The target is an antibiotic biosynthesis monooxygenase from Gammaproteobacteria, or possibly one domain of it. The site on it spans helices, a loop and a strand, mixing aromatic side chains with charged ones.

Target sequence: MSANIILEIKASTGKIEEVKDFFREILPATRLYEGYISLDVLQNLDDPTELVISECWESREAYQQYFNWRAETGVFEKLASMIEGVPKVRFLENTGI

Starting minibinder, 71 residues: DDDEKFLKDAEEMAKKAEQAAKEKEPRAIRRYAAEFMWEFMNAQSNLSDKAVKRVEKLLERILALARASSQ

The predicted pose of the binder on its target:
Amino acid sequence: MSANIILEIKASTGKIEEVKDFFREILPATRLYEGYISLDVLQNLDDPTELVISECWESREAYQQYFNWRAETGVFEKLASMIEGVPKVRFLENTGI
Amino acid sequence: DDDEKFLKDAEEMAKKAEQAAKEKEPRAIRRYAAEFMWEFMNAQSNLSDKAVKRVEKLLERILALARASSQ
């Protein structure tokens, strides 16, 4: 069963362009990872320091394997250095509506 | 109480990450951080806002340790 993931990130003051550049750097490899289906990086029109990454993966387990790989590469601690708090994440099922 | 149970587990994971930092084991810090993050992501909707904020502070500390050890 496919999984939709919504990831919400709030960039630290003055860091929004650095965060966007970071995603430009890492996401090409994401798009080649086993189980990847699609993603969009969206910016909140009312709060431009907020990004929403909307992802679709073949399963929650496929996303977990990708997540664990990213953890080993040091990506999460680098991202943490340029955002407020931690990302908010939701795991969702497409209802087909 | 889901808050109390999760916070206890989260504090135990944070202690493991801190011990790995003392031992200069950067891969272990990253593994504990990843396990912590994954468990938090899966439990987040079942936690109160107060518990979520407390867990976020623990995770920020662990991620700072991971970043410092990989420098």

All structures and outcomes here were computed, and none was tested experimentally.

The binder's second helix laid Met37, Trp38 and Met41 across a hydrophobic patch that included target Phe67, Phe76, Val89 and Phe91. Its third helix ran from target Val86 to Glu77.

## Candidate 1: Ala34Val/Met37His/Met41Leu

In the binder's second helix, Ala34 grazed the target, Met37 touched target Phe67 and Phe76, and Met41 touched Phe67, Val89 and Phe91. When these changes entered the starting design, predicted binding declined sharply. No reliable pose emerged, so contacts could not explain the loss, though burying a polar histidine may have been costly.

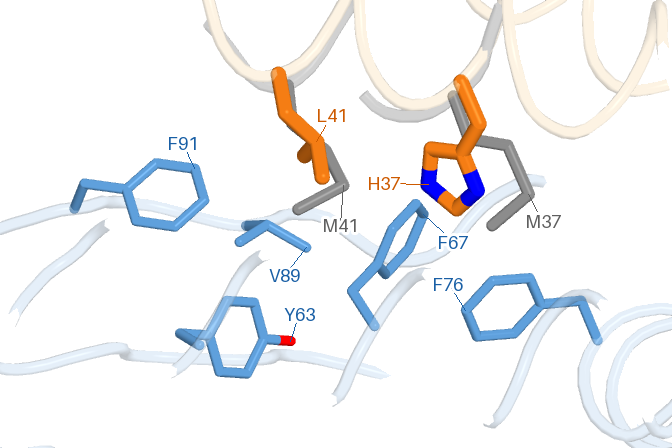
Met41Leu and Met37His, with old side chains gray, new ones orange, and target residues including Phe67, Phe76 and Phe91 blue. Each close-up shows one of several predicted models, with close polar atoms joined by dashes; the text counts only contacts that most of the models share.

## Candidate 2: Met41Val/Glu60Met/Arg67Tyr

Binder Met41 sat on the hydrophobic patch, while in the third helix Glu60 met target Gly85 and Arg67 met target Glu77 and Ser81. Together, the changes were a setback for predicted binding. Met60 shifted to target Ala80 and Val86, and Tyr67 to Glu77 and Lys78. The shorter Val41 no longer reached target Phe67, one plausible cause.

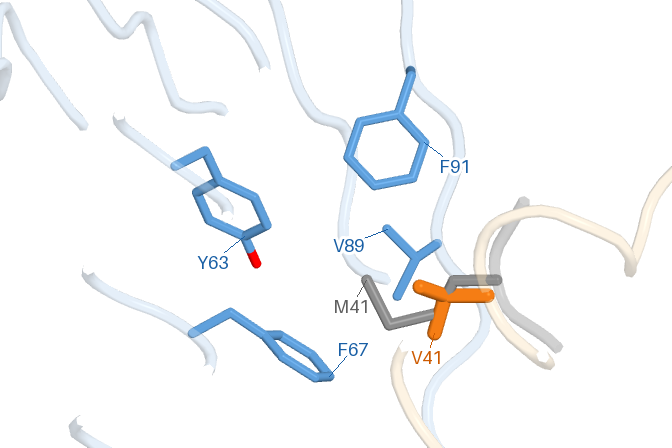
Met41Val with target Tyr63, Phe67, Val89 and Phe91.

## Candidate 3: Ala66Pro

Ala66, in the binder's third helix, rested against target Glu77. Proline here was expected to lower affinity. It made no lasting contact, and binder Arg30 and Arg67 lost their packing against target Glu77 and Ser81, respectively. Lacking a backbone NH, proline probably distorted the helix.

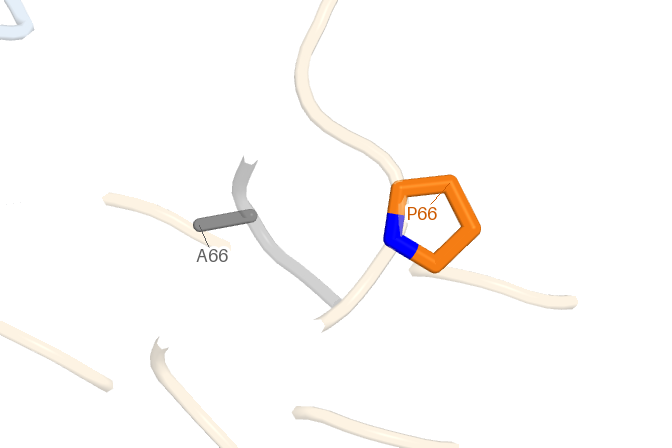
Ala66Pro, with the old binder laid onto the new pose and no target residue close enough to draw.

## Candidate 4: Met41Glu

Binder Met41 lay among target Phe67, Val89 and Phe91. The Met41Glu variant was predicted to be less able to bind. Glutamate kept only Val89, suggesting that a charged group was a poor partner for the two aromatic rings.

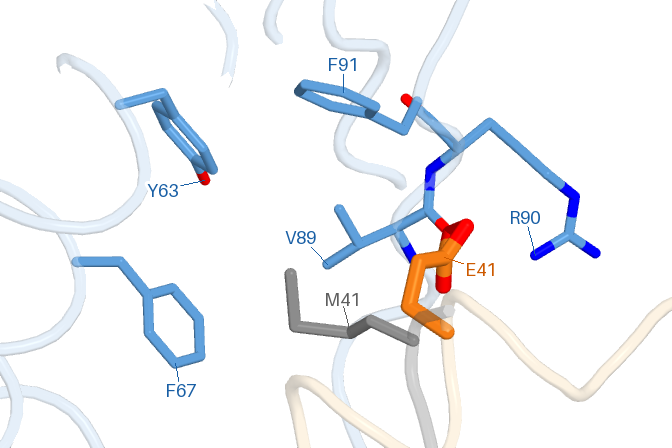
Met41Glu with target residues including Phe67, Val89 and Phe91.

## Candidate 5: Glu60Asn

Binder Glu60 leaned on Gly85 in the target's loop. Between the starting design and this variant, neither was the clearly better predicted binder, so the change was dropped. Asn60 only brushed target Ala80, Gly85 and Val86. New contacts elsewhere, including a salt bridge from binder Arg30 to target Glu77, brought no evident benefit.

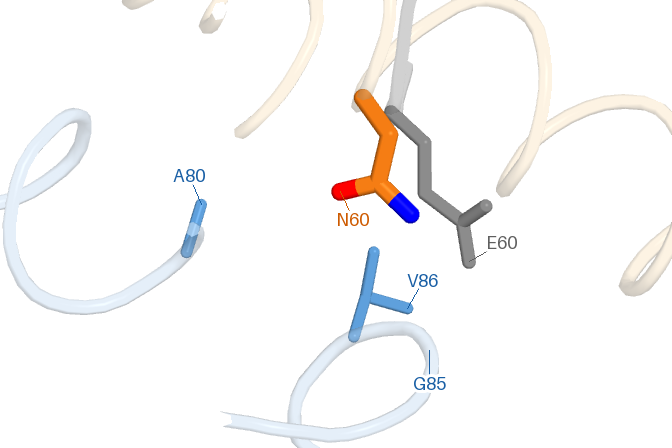
Glu60Asn with target Ala80, Gly85 and Val86.

## Candidate 6: Glu56Arg/Arg67Glu

Along the binder's third helix, Glu56 touched target Val86, and Arg67 touched target Glu77 and Ser81. When both charges were reversed, modelled binding fell steeply. The binder could not be placed with confidence, so repulsion between its Glu67 and target Glu77 remained only a guess.

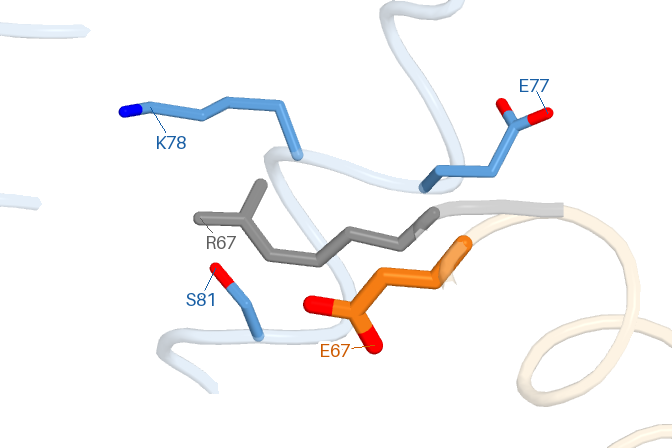
Arg67Glu with target Glu77, Lys78 and Ser81.

## Candidate 7: Met41Phe/Leu58Met

Binder Met41 contacted target Phe67, Val89 and Phe91, whereas Leu58, in the third helix, had no regular target partner. The pair was a large improvement for predicted binding and gave the best design so far. Phe41 kept the same neighbours, and Met58 stayed off the interface. Binder Arg30 gained a salt bridge with target Glu77, and Asn42 reached target Phe91. A broad, rigid ring probably fitted the aromatic patch better, although neither change was tested alone.

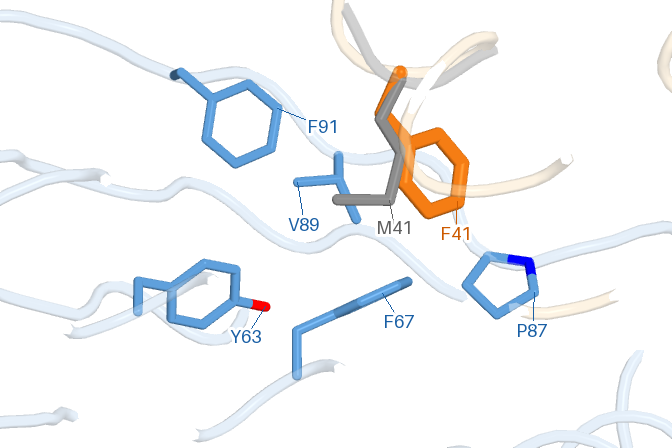
Met41Phe with target residues including Phe67, Val89 and Phe91.

## Candidate 8: Met13Leu

Met13, in the binder's first helix, made no consistent target contact. Met13Leu was expected to raise affinity and was carried forward. Leu13 also stayed clear, while binder Arg30 gained packing against target Glu72. The contacts explained little, but leucine may have steadied the binder's fold.

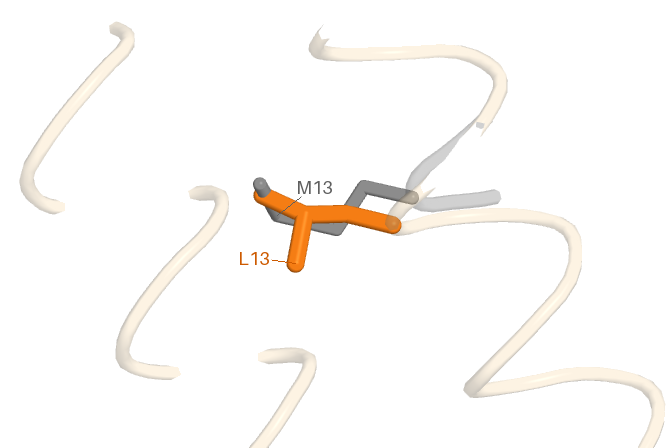
Met13Leu, with no target residue near enough to show.

## Candidate 9: Ala34Gly/Leu59Ile/Glu60Ile

Binder Ala34 skimmed target Phe67, Asn68 and Ala71. Leu59 and Glu60 both met target Val86, with Glu60 also touching Gly85. The variant was predicted to bind less well than the best design so far. Both isoleucines kept those loop contacts and Gly34 remained marginal, but binder Arg30 lost its hydrogen bond to the backbone of target Glu72. All three replacements favor helices less, which may have contributed.

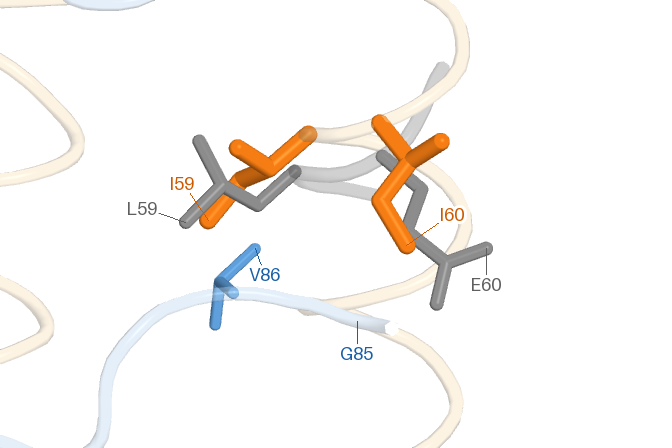
Glu60Ile and Leu59Ile with target Gly85 and Val86.

## Candidate 10: Asp2Leu/Ser70Ala

Asp2 and Ser70 lay near the binder's ends, without persistent target contacts. The prediction favored neither this variant nor the best design so far, which stayed in place. The new residues did not engage the target either, probably explaining the tie.

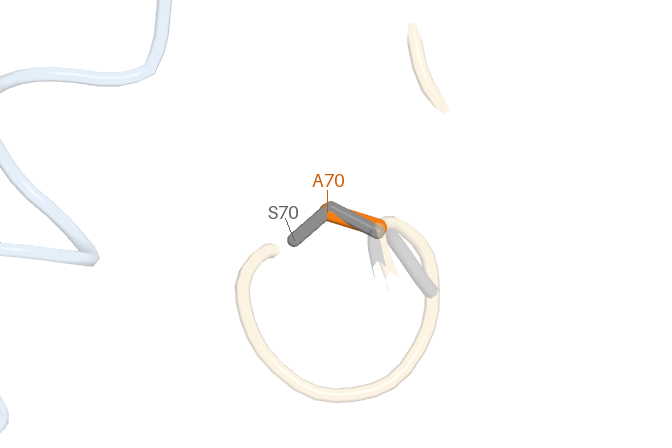
Ser70Ala, with no target residue within drawing distance.

## Candidate 11: Glu60Met/Ala66Glu/Arg67Asn

Binder Glu60 lay against target Gly85 and Val86, while Ala66 and Arg67 both touched target Glu77. With these changes, computed binding dropped heavily. Met60 only grazed the target, and Asn67 kept Glu77 but lost Ser81. Binder Glu66 brought a like charge beside target Glu77, whose salt bridge with binder Arg30 disappeared. Adding an acid while removing a base there probably outweighed the contacts gained elsewhere.

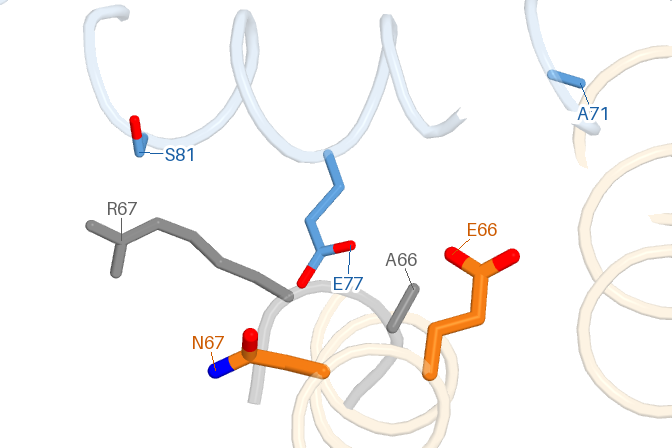
Arg67Asn and Ala66Glu with target Ala71, Glu77 and Ser81.

## Candidate 12: Ala34Gly/Phe41Tyr/Arg67Tyr

Binder Ala34 made only glancing contacts, Phe41 occupied the hydrophobic patch, and Arg67 met target Glu77 and Ser81. The combination was an improvement for predicted binding, and all three changes were kept.

Tyr41 preserved the ring's contacts and added a hydrogen bond to the backbone of target Pro87. Tyr67 spread over target Glu77, Lys78 and Ser81, while Gly34 hardly touched the target. Since Ala34Gly and Arg67Tyr had each appeared in losing candidates, the new hydroxyl at position 41 was a tempting explanation, but its effect was not isolated.

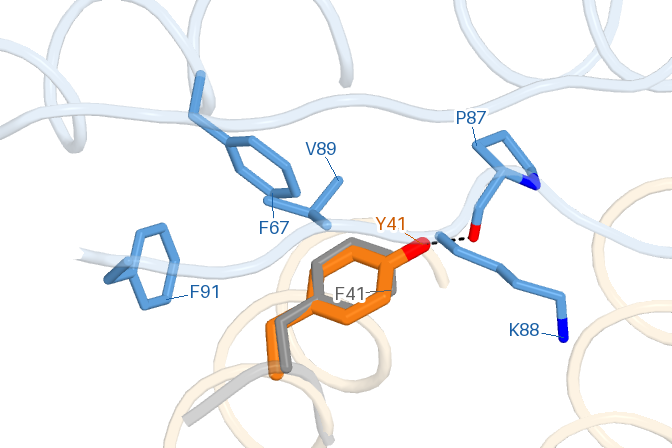
Phe41Tyr with target residues including Phe67, Pro87, Val89 and Phe91.

## Candidate 13: Gln44Met

Gln44, in the binder's second helix, hydrogen-bonded to the backbone of target Val89. Gln44Met was expected to leave affinity about the same and was not kept. Methionine lost the bond and lightly touched target Val89 and Arg90, while binder Tyr41 picked up target Lys88. The bond was apparently dispensable or compensated for.

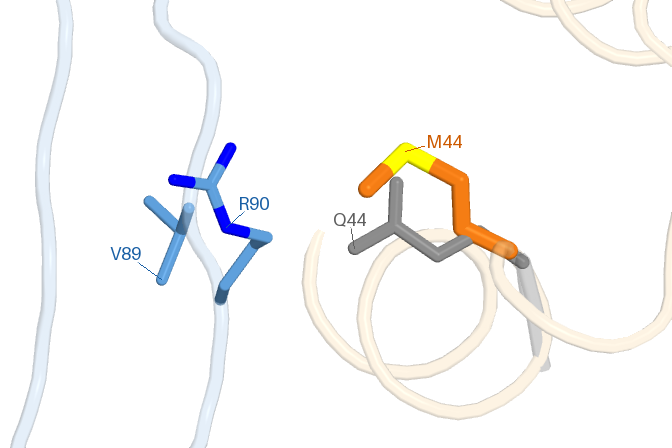
Gln44Met with target Val89 and Arg90.

## Candidate 14: Glu60Asp/Leu63Val

In the binder's third helix, Glu60 touched target Val86, and Leu63 nestled among target Phe76, Glu77 and Ala80. Shortening both was predicted to leave the binder far less able to bind. Asp60 scarcely reached Val86, Val63 kept only Glu77, and binder Tyr41 lost its hydrogen bond to target Pro87. As position 60 had earlier tolerated the similarly short asparagine, losing leucine's reach seemed the likelier cause.

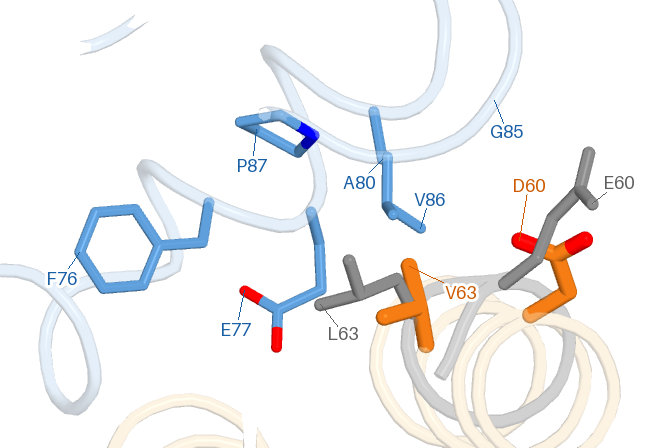
Leu63Val and Glu60Asp with target residues including Phe76, Glu77, Ala80 and Val86.

## Candidate 15: Tyr41Leu

Binder Tyr41 touched target Phe67, Val89 and Phe91 and bonded to the Pro87 backbone. Against this variant, the best design so far was much the better predicted binder. Leucine kept the hydrophobic neighbours but lost the hydrogen bond, and binder Trp38 and Asn42 lost packing against target Arg60 and Phe91, respectively. Hydrophobicity alone apparently could not replace tyrosine's ring and hydroxyl.

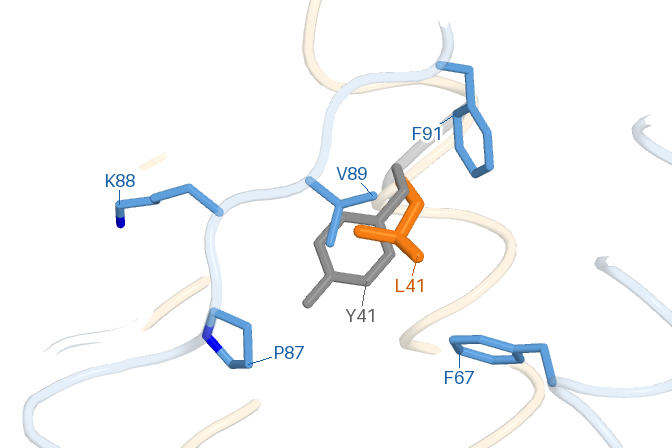
Tyr41Leu with target residues including Phe67, Pro87, Val89 and Phe91.

## Candidate 16: Met37Leu/Tyr41Arg/Leu59Val

Binder Met37 touched target Phe67 and Phe76, Tyr41 sat on the same patch, and Leu59 met target Val86. These changes were expected to lower affinity greatly. Leu37 and Val59 kept their partners. Arg41 stayed on the patch, exchanging the hydrogen bond to target Pro87 for one to Tyr63, and binder Arg30 lost its bond to target Glu72. Burying a charge was a likely cost, as with Met41Glu, though the other changes may have contributed.

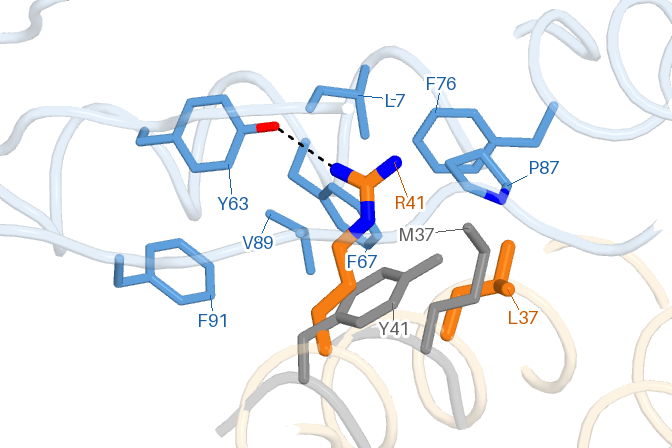
Tyr41Arg and Met37Leu with target residues including Tyr63, Phe67, Phe76 and Phe91.

## Candidate 17: Glu56Asp/Ala66Val

Binder Glu56 touched target Val86 and formed a salt bridge with Lys88, while Ala66 rested on target Glu77. The variant was predicted to be much less able to bind. Asp56 kept the salt bridge but lost Val86. Val66 still met Glu77, but binder Leu63 and Tyr67 lost target Glu77 and Lys78, respectively. A shorter acid and a bulkier, branched residue may together have unseated the third helix.

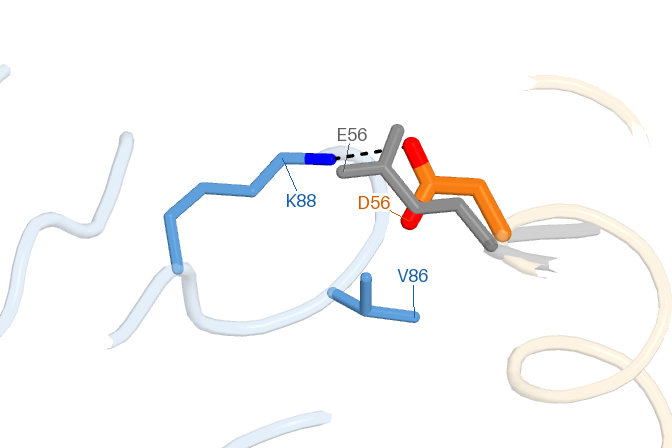
Glu56Asp with target Val86 and Lys88.

## The resulting design and what the target wants

The best design overall was candidate 12, carrying Met13Leu/Ala34Gly/Met41Tyr/Leu58Met/Arg67Tyr relative to the start. It was predicted to bind far better than the starting design, with a confidently modelled interface.

Final sequence: DDDEKFLKDAEELAKKAEQAAKEKEPRAIRRYAGEFMWEFYNAQSNLSDKAVKRVEKMLERILALAYASSQ

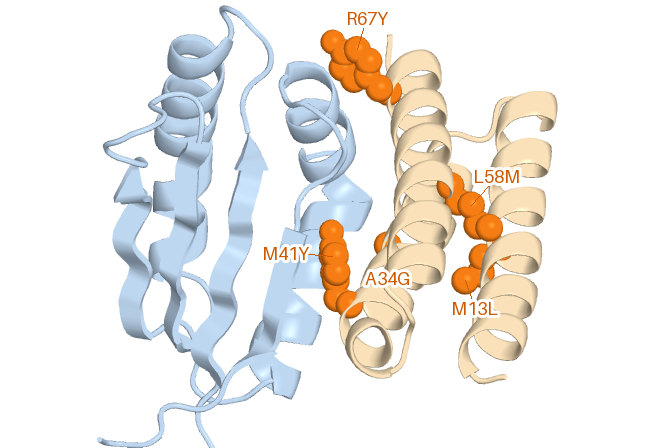
The whole final complex, with the target pale blue, the binder pale orange and the side chains that differ from the start as orange spheres.

The predictions favored an aromatic residue at binder position 41, with tyrosine able both to cover target Phe67, Val89 and Phe91 and to bond to the Pro87 backbone. Binder Met37 and Trp38 covered more of that patch, although Trp38 was never varied. Around it, binder Arg30 and Asn42 hydrogen-bonded to target Glu72 and Arg60, respectively.

On the binder's third helix, the favored design had leucines at 59 and 63 to reach target Val86 and Phe76, and a glutamate at 56 long enough to meet both target Val86 and Lys88. A small alanine at 66 and a broad tyrosine at 67 faced target Glu77. Most of these preferences rested on combined changes, whereas binder Leu13, away from the interface, helped on its own.

The predictions argued against charged or smaller aliphatic residues at binder position 41 and against proline at 66. More tentatively, they disfavored shortening binder residues 56 and 63 or placing negative charge beside target Glu77.